# A helical minibinder against fission yeast Arp2/3 complex subunit 3

The binder covers a largely helical surface on actin-related protein 2/3 complex subunit 3 from *Schizosaccharomyces pombe*, where aromatic side chains and a cysteine lie among lysines and arginines. All structures and binding outcomes described here are computed predictions, not laboratory measurements.

Target sequence: MPAYHSSFLSLTDVPTTGNIAMLPLKTKFRGPAYPADESQMDIIDECIGLFRANCFFRNFEIKGPADRTLIYGTLFISECLGRVNGLNYRDAERQLNSLALENFSIPGSAGFPLNALYAPPLSPQDAEIMRTYLTQFRQELAYRLLSHVYATEKDHPSKWWTCFSKRRFMNKAL

Starting binder sequence: DEPKEWFYSLLKTRDPDSPRGKNLKKRFEKAKDKFFGIDDDDKNYDKYADEFLDVDEDLIDYINQ

Predicted starting complex, target first:
């Protein structure tokens, strides 16, 4: 069964880190991403929008670097939802800020769950770019996800999202 | 109502009025009412969350056949 692929596969001239597309972001967090058009969907919106549909696929046929950005984001949303279950908005914000800034594994390291699908950094300089892009990406995704999970009330997370709190996309965890 | 909007917009990409489409509608509404009708500390929370997700998974399977 085919997964829902990134609409950003069609973009040309997108820089990569390893073989991950460094797609533009709508963000105020510092980092190497180019700014995205505020009036348009960015990859963060796409990760959030496609999460529910893609979360059920056991396999994902990667069609290009933008799909790697999408898969990474989908895995990160899973981690976020496991951390916010049972928390109010303020506590969830603290937990997700911490999660975004953890010393996470990148492709090429033993702790990264999808090394078969992701290339390691091309150089030590690319490894720094990869880590800084993924940090920025994680920060914005966590921030924006919170606005969805707590859109209707701040006292507890929406069940629309927390029903996934014990699920793991592709049986992997970041 | 975001759950209904998501479910029905996807179901429309296939056939909502087929026997399977009608079955999915009925199951969705029942599973949603059960899950959204309980407190976060209810002993059935995980069970009803899984039942709700099972319907969503069957929807995704149906529309991608």
């Amino acid at each position: 069964m085919p997964a829902y692929h990134s609409s950003f596969l069609s973009l040309t001239d997108v820089p990569t880190t390893g073989n991950i597309a460094m797609l533009p972001l709508k963000t105020k967090f510092r980092g190497p991403a180019y700014p995205a058009d505020e009036s348009q969907m960015d990859i963060i919106d796409e990760c959030i929008g496609l999460f529910r549909a893609n979360c059920f696929f056991r396999n994902f046929e990667i069609k290009g670097p933008a799909d790697r950005t999408l898969i990474y984001g989908t895995l990160f949303i899973s981690e976020c939802l496991g951390r916010v279950n049972g928390l109010n908005y303020r506590d969830a914000e603290r937990q997700l800020n911490s999660l975004a800034l953890e010393n996470f594994s990148i492709p090429g390291s033993a702790g990264f769950p999808l090394n078969a699908l992701y290339a390691p950094p091309l150089s030590p300089q690319d490894a720094e770019i990869m880590r800084t892009y993924l940090t920025q990406f994680r920060q914005e995704l966590a921030y924006r996800l919170l606005s969805h999970v707590y859109a209707t009330e701040k006292d507890h997370p929406s069940k629309w999202w927390t029903c996934f709190s014990k699920r793991r996309f592709m049986n992997k965890a970041l | 109502d975001e759950p209904k909007e998501w479910f029905y917009s996807l179901l429309k990409t296939r056939d909502p009025d087929s026997p399977r489409g009608k079955n999915l509608k009925k199951r969705f509404e029942k599973a949603k009412d059960k899950f959204f009708g309980i407190d976060d500390d209810d002993k059935n929370y995980d069970k009803y969350a899984d039942e709700f997700l099972d319907v969503d998974e069957d929807l995704i399977d149906y529309i991608n056949q």

The starting design is a minibinder of 65 residues. Its first helix lies against target Arg52 and Trp160, while its second helix and the following loop meet target Lys159. Its third helix runs past target Cys163, Phe164 and Phe56 toward the target's amino terminus. Each variant is made from, and compared with, the working design, which is the best design up to that point.

## 1. Proline 3 to isoleucine, isoleucine 38 to lysine, leucine 53 to glutamine

Changing binder proline 3 to isoleucine, isoleucine 38 to lysine and leucine 53 to glutamine gives a variant that ranks worse than the start. In the third helix, Leu53 rests against target Phe56, Cys163, Phe164 and Arg167, whereas Gln53 only hydrogen bonds to Arg167. Loop residue 38 loses its backbone hydrogen bond to target Lys159, residue 3 stays on target Trp160, and the binder shifts as a whole.

Placing a polar amide on a hydrophobic patch is a plausible cost, but the edits cannot be judged separately. None is kept.

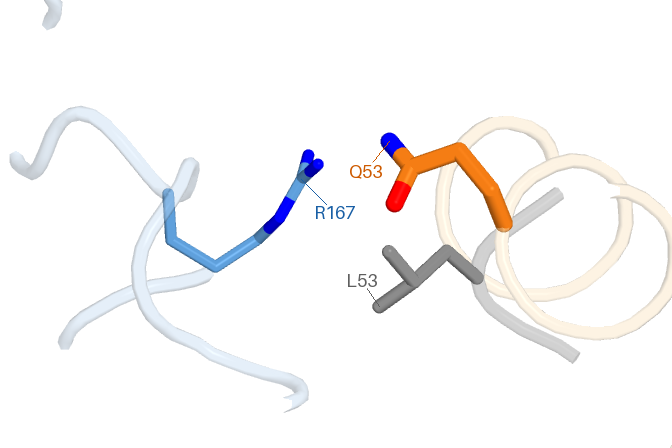
Leucine 53 to glutamine beside target Arg167, with the old binder overlaid on the new pose, the old side chain in gray, the new one in orange and the target residue in blue. Throughout, dashed lines are the polar contacts of just the one model drawn; only those that persist from model to model count as bonds in the text.

## 2. Proline 3 to phenylalanine

Predicted affinity falls when the binder's first helix is edited from proline 3 to phenylalanine. Proline touches target Trp160, and the larger ring also reaches target Arg52 and Trp161. However, binder Glu2 and Trp6 leave Trp160 as binder Lys4 and Phe28 move onto it. This rearrangement may cost more than the ring gains, and the starting design is retained.

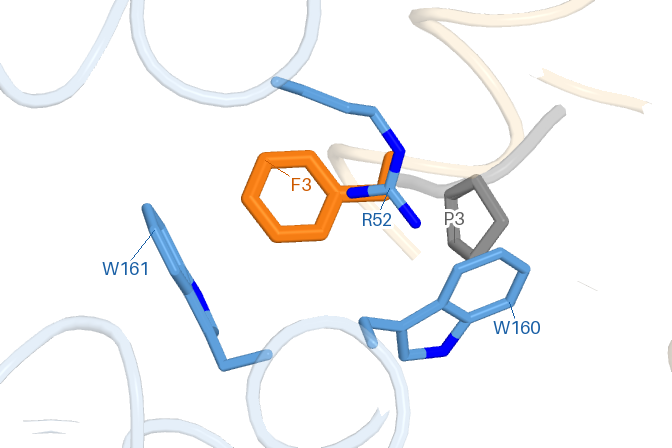
Proline 3 to phenylalanine, with target Arg52, Trp160 and Trp161.

## 3. Proline 3 to isoleucine

On its own, the edit of binder proline 3 to isoleucine leaves the ranking about the same. Either side chain lies on target Trp160, suggesting an even exchange of nonpolar surface. Elsewhere, binder Glu2 gains a salt bridge to target Arg52, while binder Tyr45 loses its hydrogen bond to target Thr162. Proline stays.

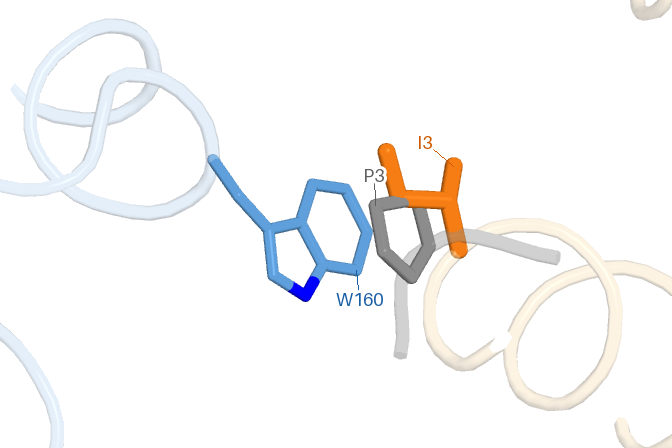
Proline 3 to isoleucine, next to target Trp160.

## 4. Aspartate 40 to tyrosine

The variant changing binder aspartate 40 to tyrosine ranks better. From the loop between the second and third helices, the short aspartate only grazes target His156 and Lys159. Tyrosine settles against both and hydrogen bonds to the backbone of target Pro157.

Its advantage probably comes from reach, with a broad ring for packing and a hydroxyl that can serve as a polar partner. Tyr40 enters the working design.

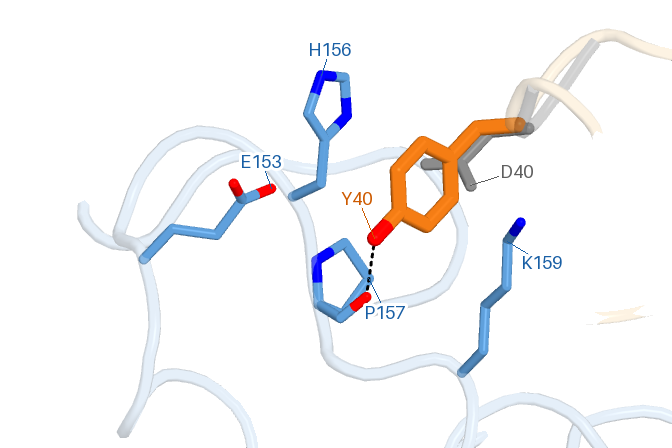
Aspartate 40 to tyrosine, with target Glu153, His156, Pro157 and Lys159.

## 5. Proline 3 to isoleucine

With Tyr40 present, changing binder proline 3 to isoleucine makes predicted affinity fall sharply. Proline sits on target Trp160 in the working design, but the variant cannot be placed reliably on the target. There are therefore no contacts to explain why a previously neutral edit fares so poorly. It is discarded.

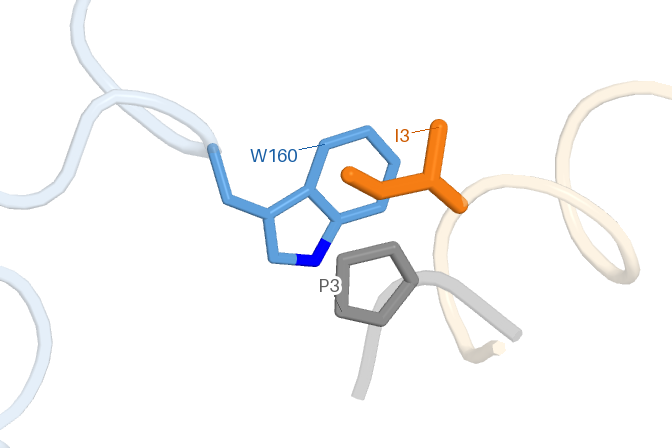
Proline 3 to isoleucine, shown with target Trp160.

## 6. Glutamate 57 to tyrosine

Editing glutamate 57 to tyrosine in the binder's third helix yields a design that ranks worse. Tyrosine keeps the contact with target Phe56 and adds target Met1. Nearby, though, binder Asp54 loses a salt bridge to target Arg167 and binder Ile60 comes away from target Phe56. These losses may outweigh the added packing, and Glu57 remains.

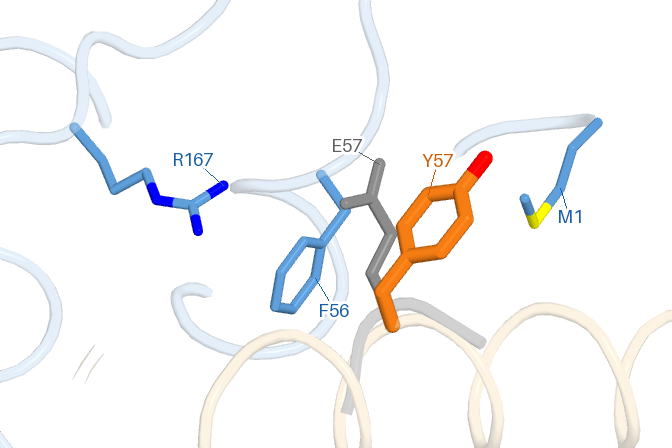
Glutamate 57 to tyrosine, with target Met1, Phe56 and Arg167.

## 7. Proline 3 to methionine

Predicted affinity is essentially unchanged by the edit of binder proline 3 to methionine. The flexible, nonpolar side chain meets target Trp160 as proline does. Binder Asp50 gains a salt bridge to target Lys166, while binder Glu2 and Tyr45 lose hydrogen bonds to the target. The changes appear to balance, and the edit is not adopted.

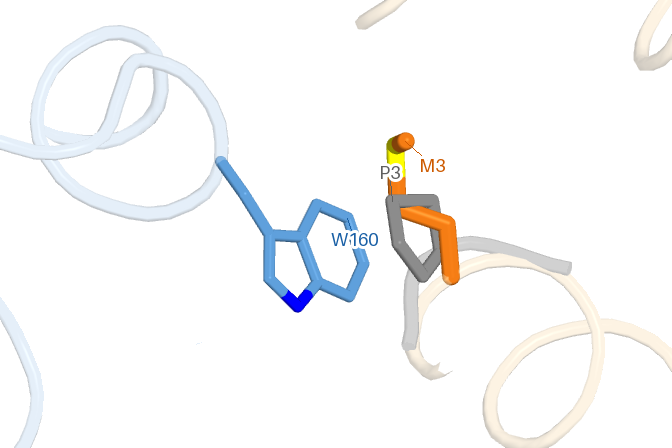
Proline 3 to methionine, beside target Trp160.

## 8. Phenylalanine 35 to leucine, tyrosine 40 to aspartate, phenylalanine 52 to leucine

This variant changes binder phenylalanine 35 to leucine, tyrosine 40 to aspartate and phenylalanine 52 to leucine, and it ranks worse. Leu35 in the second helix keeps its contacts with target Lys159, and Leu52 in the third stays on target Trp160, but neither reaches target Cys163 as the rings do. Asp40 again only brushes target His156 and Lys159.

Given variant 4, removing the tyrosine probably contributes, although the effect of the leucines is not isolated. The working design stands.

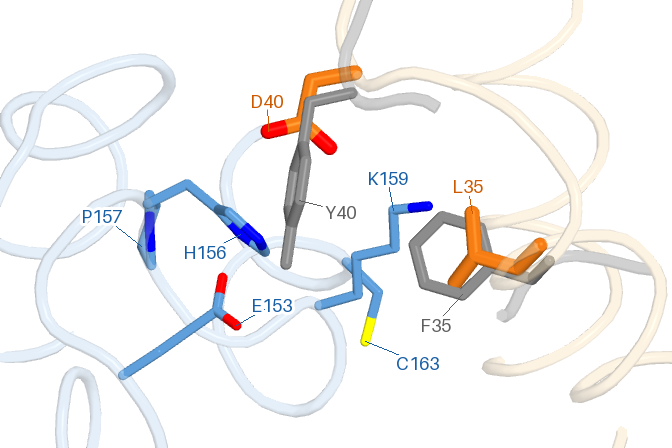
Phenylalanine 35 to leucine and tyrosine 40 to aspartate, with target Glu153, His156, Pro157, Lys159 and Cys163.

## 9. Aspartate 56 to phenylalanine

Predicted affinity rises on changing aspartate 56 to phenylalanine in the binder's third helix. The aspartate forms a salt bridge with target Arg52 while lying against target Phe56. The new ring gives up that bridge and contacts both Phe56 and Trp160 of the target. Binder Trp6 also reaches target Phe56, and binder Glu57 pairs with target Arg167, although binder Glu2 and Asn64 lose hydrogen bonds.

These aromatic surroundings probably suit a ring better than a carboxylate, which is costly to shield from water. The edit joins Tyr40 in the working design.

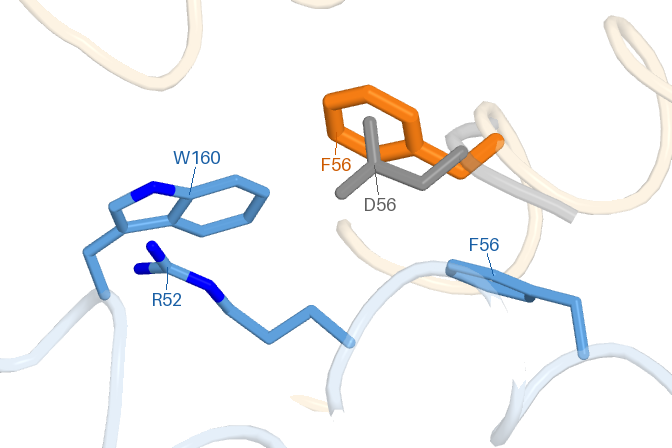
Binder aspartate 56 to phenylalanine, with target Arg52, Phe56 and Trp160.

## 10. Tyrosine 45 to serine

The ranking holds about level after the edit of tyrosine 45 to serine in the binder's third helix. Tyrosine leans on target Lys159 and hydrogen bonds to target Thr162, whereas serine makes no lasting contact. Those interactions seem to add little overall, perhaps because water can satisfy the same polar groups. Tyr45 is retained.

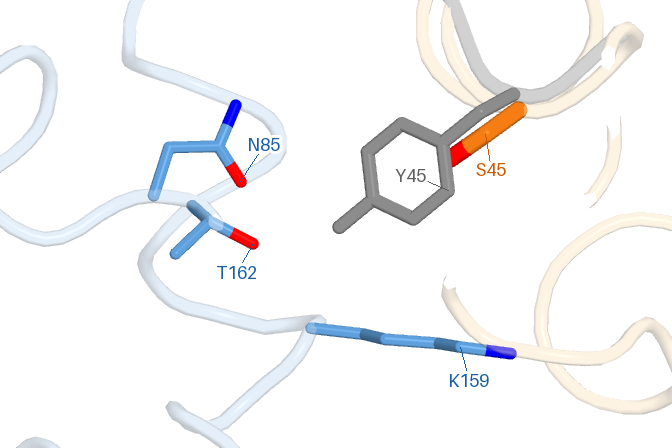
Tyrosine 45 to serine, with target Asn85, Lys159 and Thr162.

## 11. Isoleucine 60 to glutamine

Changing binder isoleucine 60 to glutamine has no clear effect on predicted affinity. Isoleucine touches target Phe56 and Phe57, and glutamine keeps only the former. This position, late in the third helix, appears to tolerate a polar group, possibly because glutamine's methylene groups still provide some packing. The working design keeps Ile60.

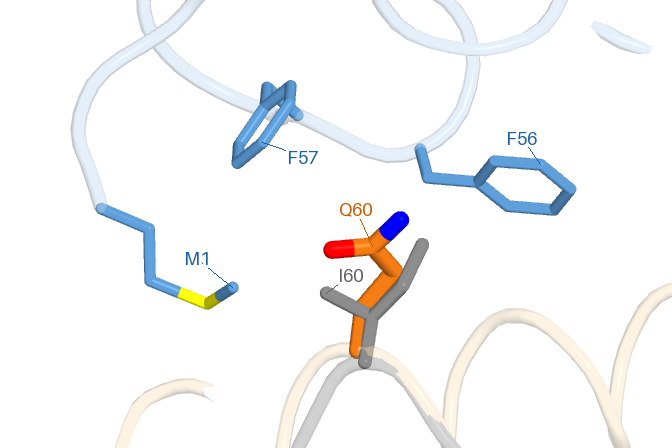
Isoleucine 60 to glutamine, with target Met1, Phe56 and Phe57.

## 12. Proline 3 to isoleucine

In the binder carrying Tyr40 and Phe56, the edit of proline 3 to isoleucine ranks worse. Residue 3 contacts target Trp160 before and after, so the local contacts do not explain the result. Farther away, binder Tyr40 trades its hydrogen bond to target Pro157 and its packing on Lys159 for contacts with target Gly86, and binder Phe52 leaves target Cys163. The edit is set aside.

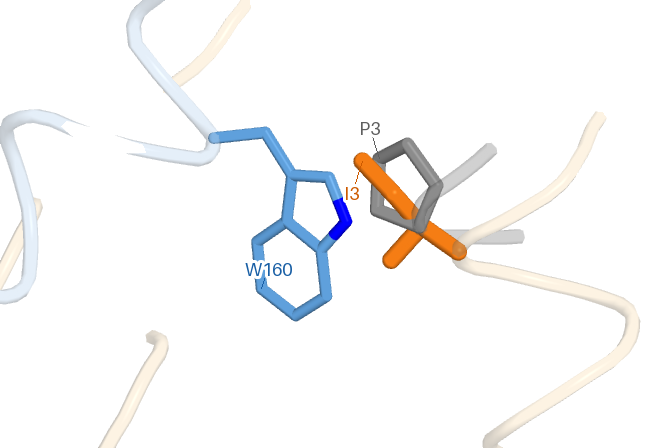
Proline 3 to isoleucine, alongside target Trp160.

## 13. Phenylalanine 36 to glutamine

A variant changing phenylalanine 36 to glutamine in the binder's second helix ranks about the same. Packing moves from target Lys159 to Trp160, while the backbone hydrogen bond to Lys159 persists. Binder Trp6 also exchanges target Ala53, Phe56 and Trp160 for Phe164. A backbone bond needs no particular side chain, which may account for the tolerance. Phe36 stays.

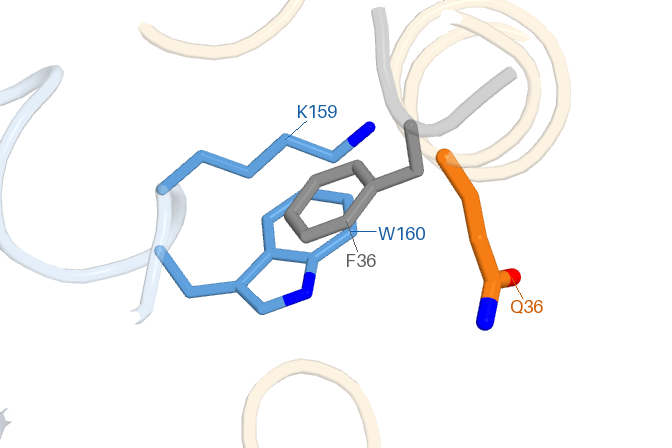
Phenylalanine 36 to glutamine, with target Lys159 and Trp160.

## 14. Phenylalanine 35 to leucine, isoleucine 38 to valine, phenylalanine 52 to leucine

When the binder edits phenylalanine 35 to leucine, isoleucine 38 to valine and phenylalanine 52 to leucine are combined, predicted affinity rises. Residues 35 and 38 keep their backbone hydrogen bonds to target Lys159, and Leu35 still touches target Cys163. Leu52 only skims target Trp160 and Cys163, where phenylalanine makes steady contact. Binder Trp6 and Phe56 leave Trp160, binder Asp1 hydrogen bonds to it, and binder Pro3 gains target Arg52 and Phe164.

Smaller side chains may let the helices settle differently, but no single edit can be credited. The same leucines appear in variant 8, which lacks binder Tyr40, Phe56 and Val38, so their value is hard to separate from context. All three edits are carried forward.

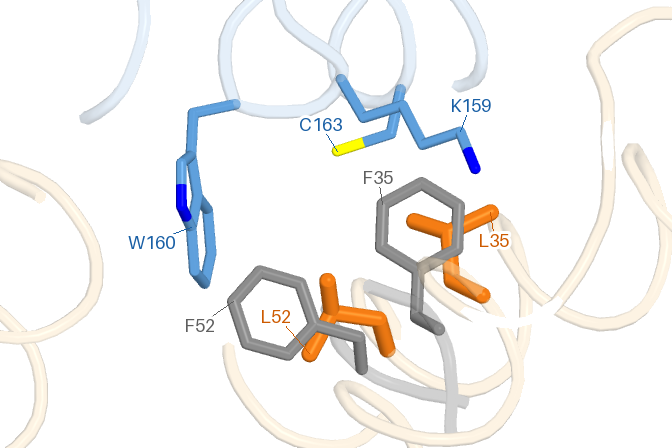
Phenylalanine 35 to leucine and phenylalanine 52 to leucine, with target Lys159, Trp160 and Cys163.

## 15. Proline 3 to isoleucine

Applied to the binder carrying Leu35, Val38 and Leu52, the edit of proline 3 to isoleucine ranks better. Isoleucine keeps proline's contacts with target Arg52 and Trp160 and gives up Phe164. Binder Asp1 loses its hydrogen bond to Trp160 and replaces binder Glu2 as the salt bridge partner of Arg52. Binder Trp6 moves from target Met1 to target Tyr4, where it packs and forms a hydrogen bond.

Since the same edit is neutral or harmful in earlier designs, the gain probably reflects how neighboring residues adjust in this one. Ile3 is adopted.

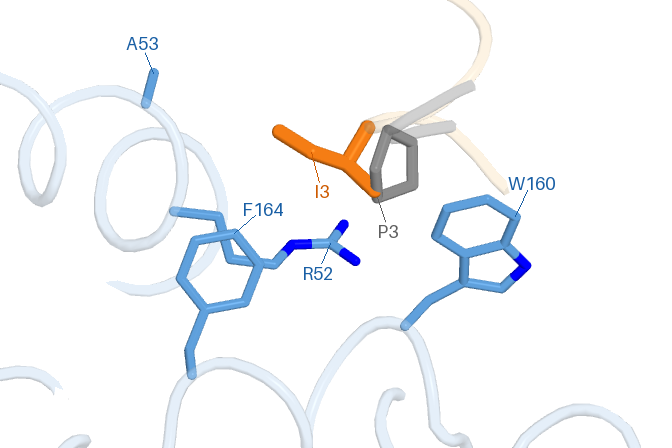
Proline 3 to isoleucine, with target Arg52, Ala53, Trp160 and Phe164.

## The final design

Variant 15 is the best design overall. It ranks far better than the start, and its interface is predicted with confidence. It carries proline 3 to isoleucine, phenylalanine 35 to leucine, isoleucine 38 to valine, aspartate 40 to tyrosine, phenylalanine 52 to leucine and aspartate 56 to phenylalanine.

Final binder sequence: DEIKEWFYSLLKTRDPDSPRGKNLKKRFEKAKDKLFGVDYDDKNYDKYADELLDVFEDLIDYINQ

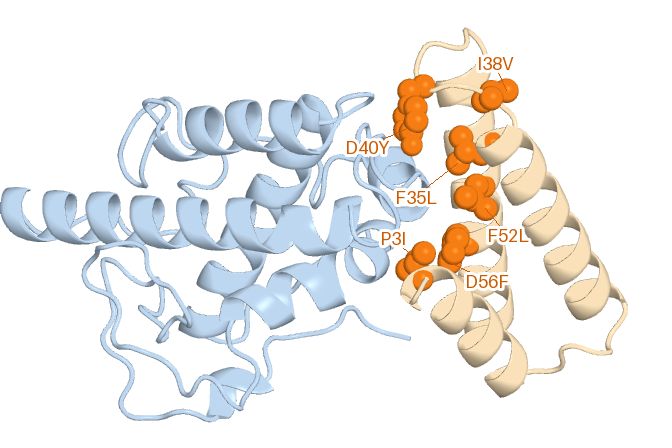
The whole final complex, with the target in pale blue, the binder in pale orange and side chains that differ from the start as orange spheres.

## What this target wants from a binder

The predictions favor nonpolar coverage of target Phe56, Trp160, Cys163 and Phe164. Binder position 56 does better with phenylalanine than aspartate, even at the cost of a salt bridge. Binder Leu53 spans much of this patch and is probably best left hydrophobic, though it is changed only in a combined variant. At binder position 40, the predictions favor a tyrosine that reaches target His156, Pro157 and Lys159.

Polar contacts complete the modelled interface. Binder residues 35, 36 and 38 hold target Lys159 through backbone hydrogen bonds, which survive leucine, glutamine and valine at those respective positions. Acidic binder residues 1, 46 and 57 pair with target Arg52, Lys166 and Arg167. Binder positions 45 and 60 accept polar replacements with little predicted effect.

The predictions disfavor phenylalanine at binder position 3 and tyrosine at 57, where added bulk makes new contacts as neighbors lose theirs. They also disfavor the combination containing binder Lys38 and Gln53. Isoleucine at binder position 3 is favored only in the design with smaller side chains at 35, 38 and 52, so that position is best chosen together with the rest of the interface.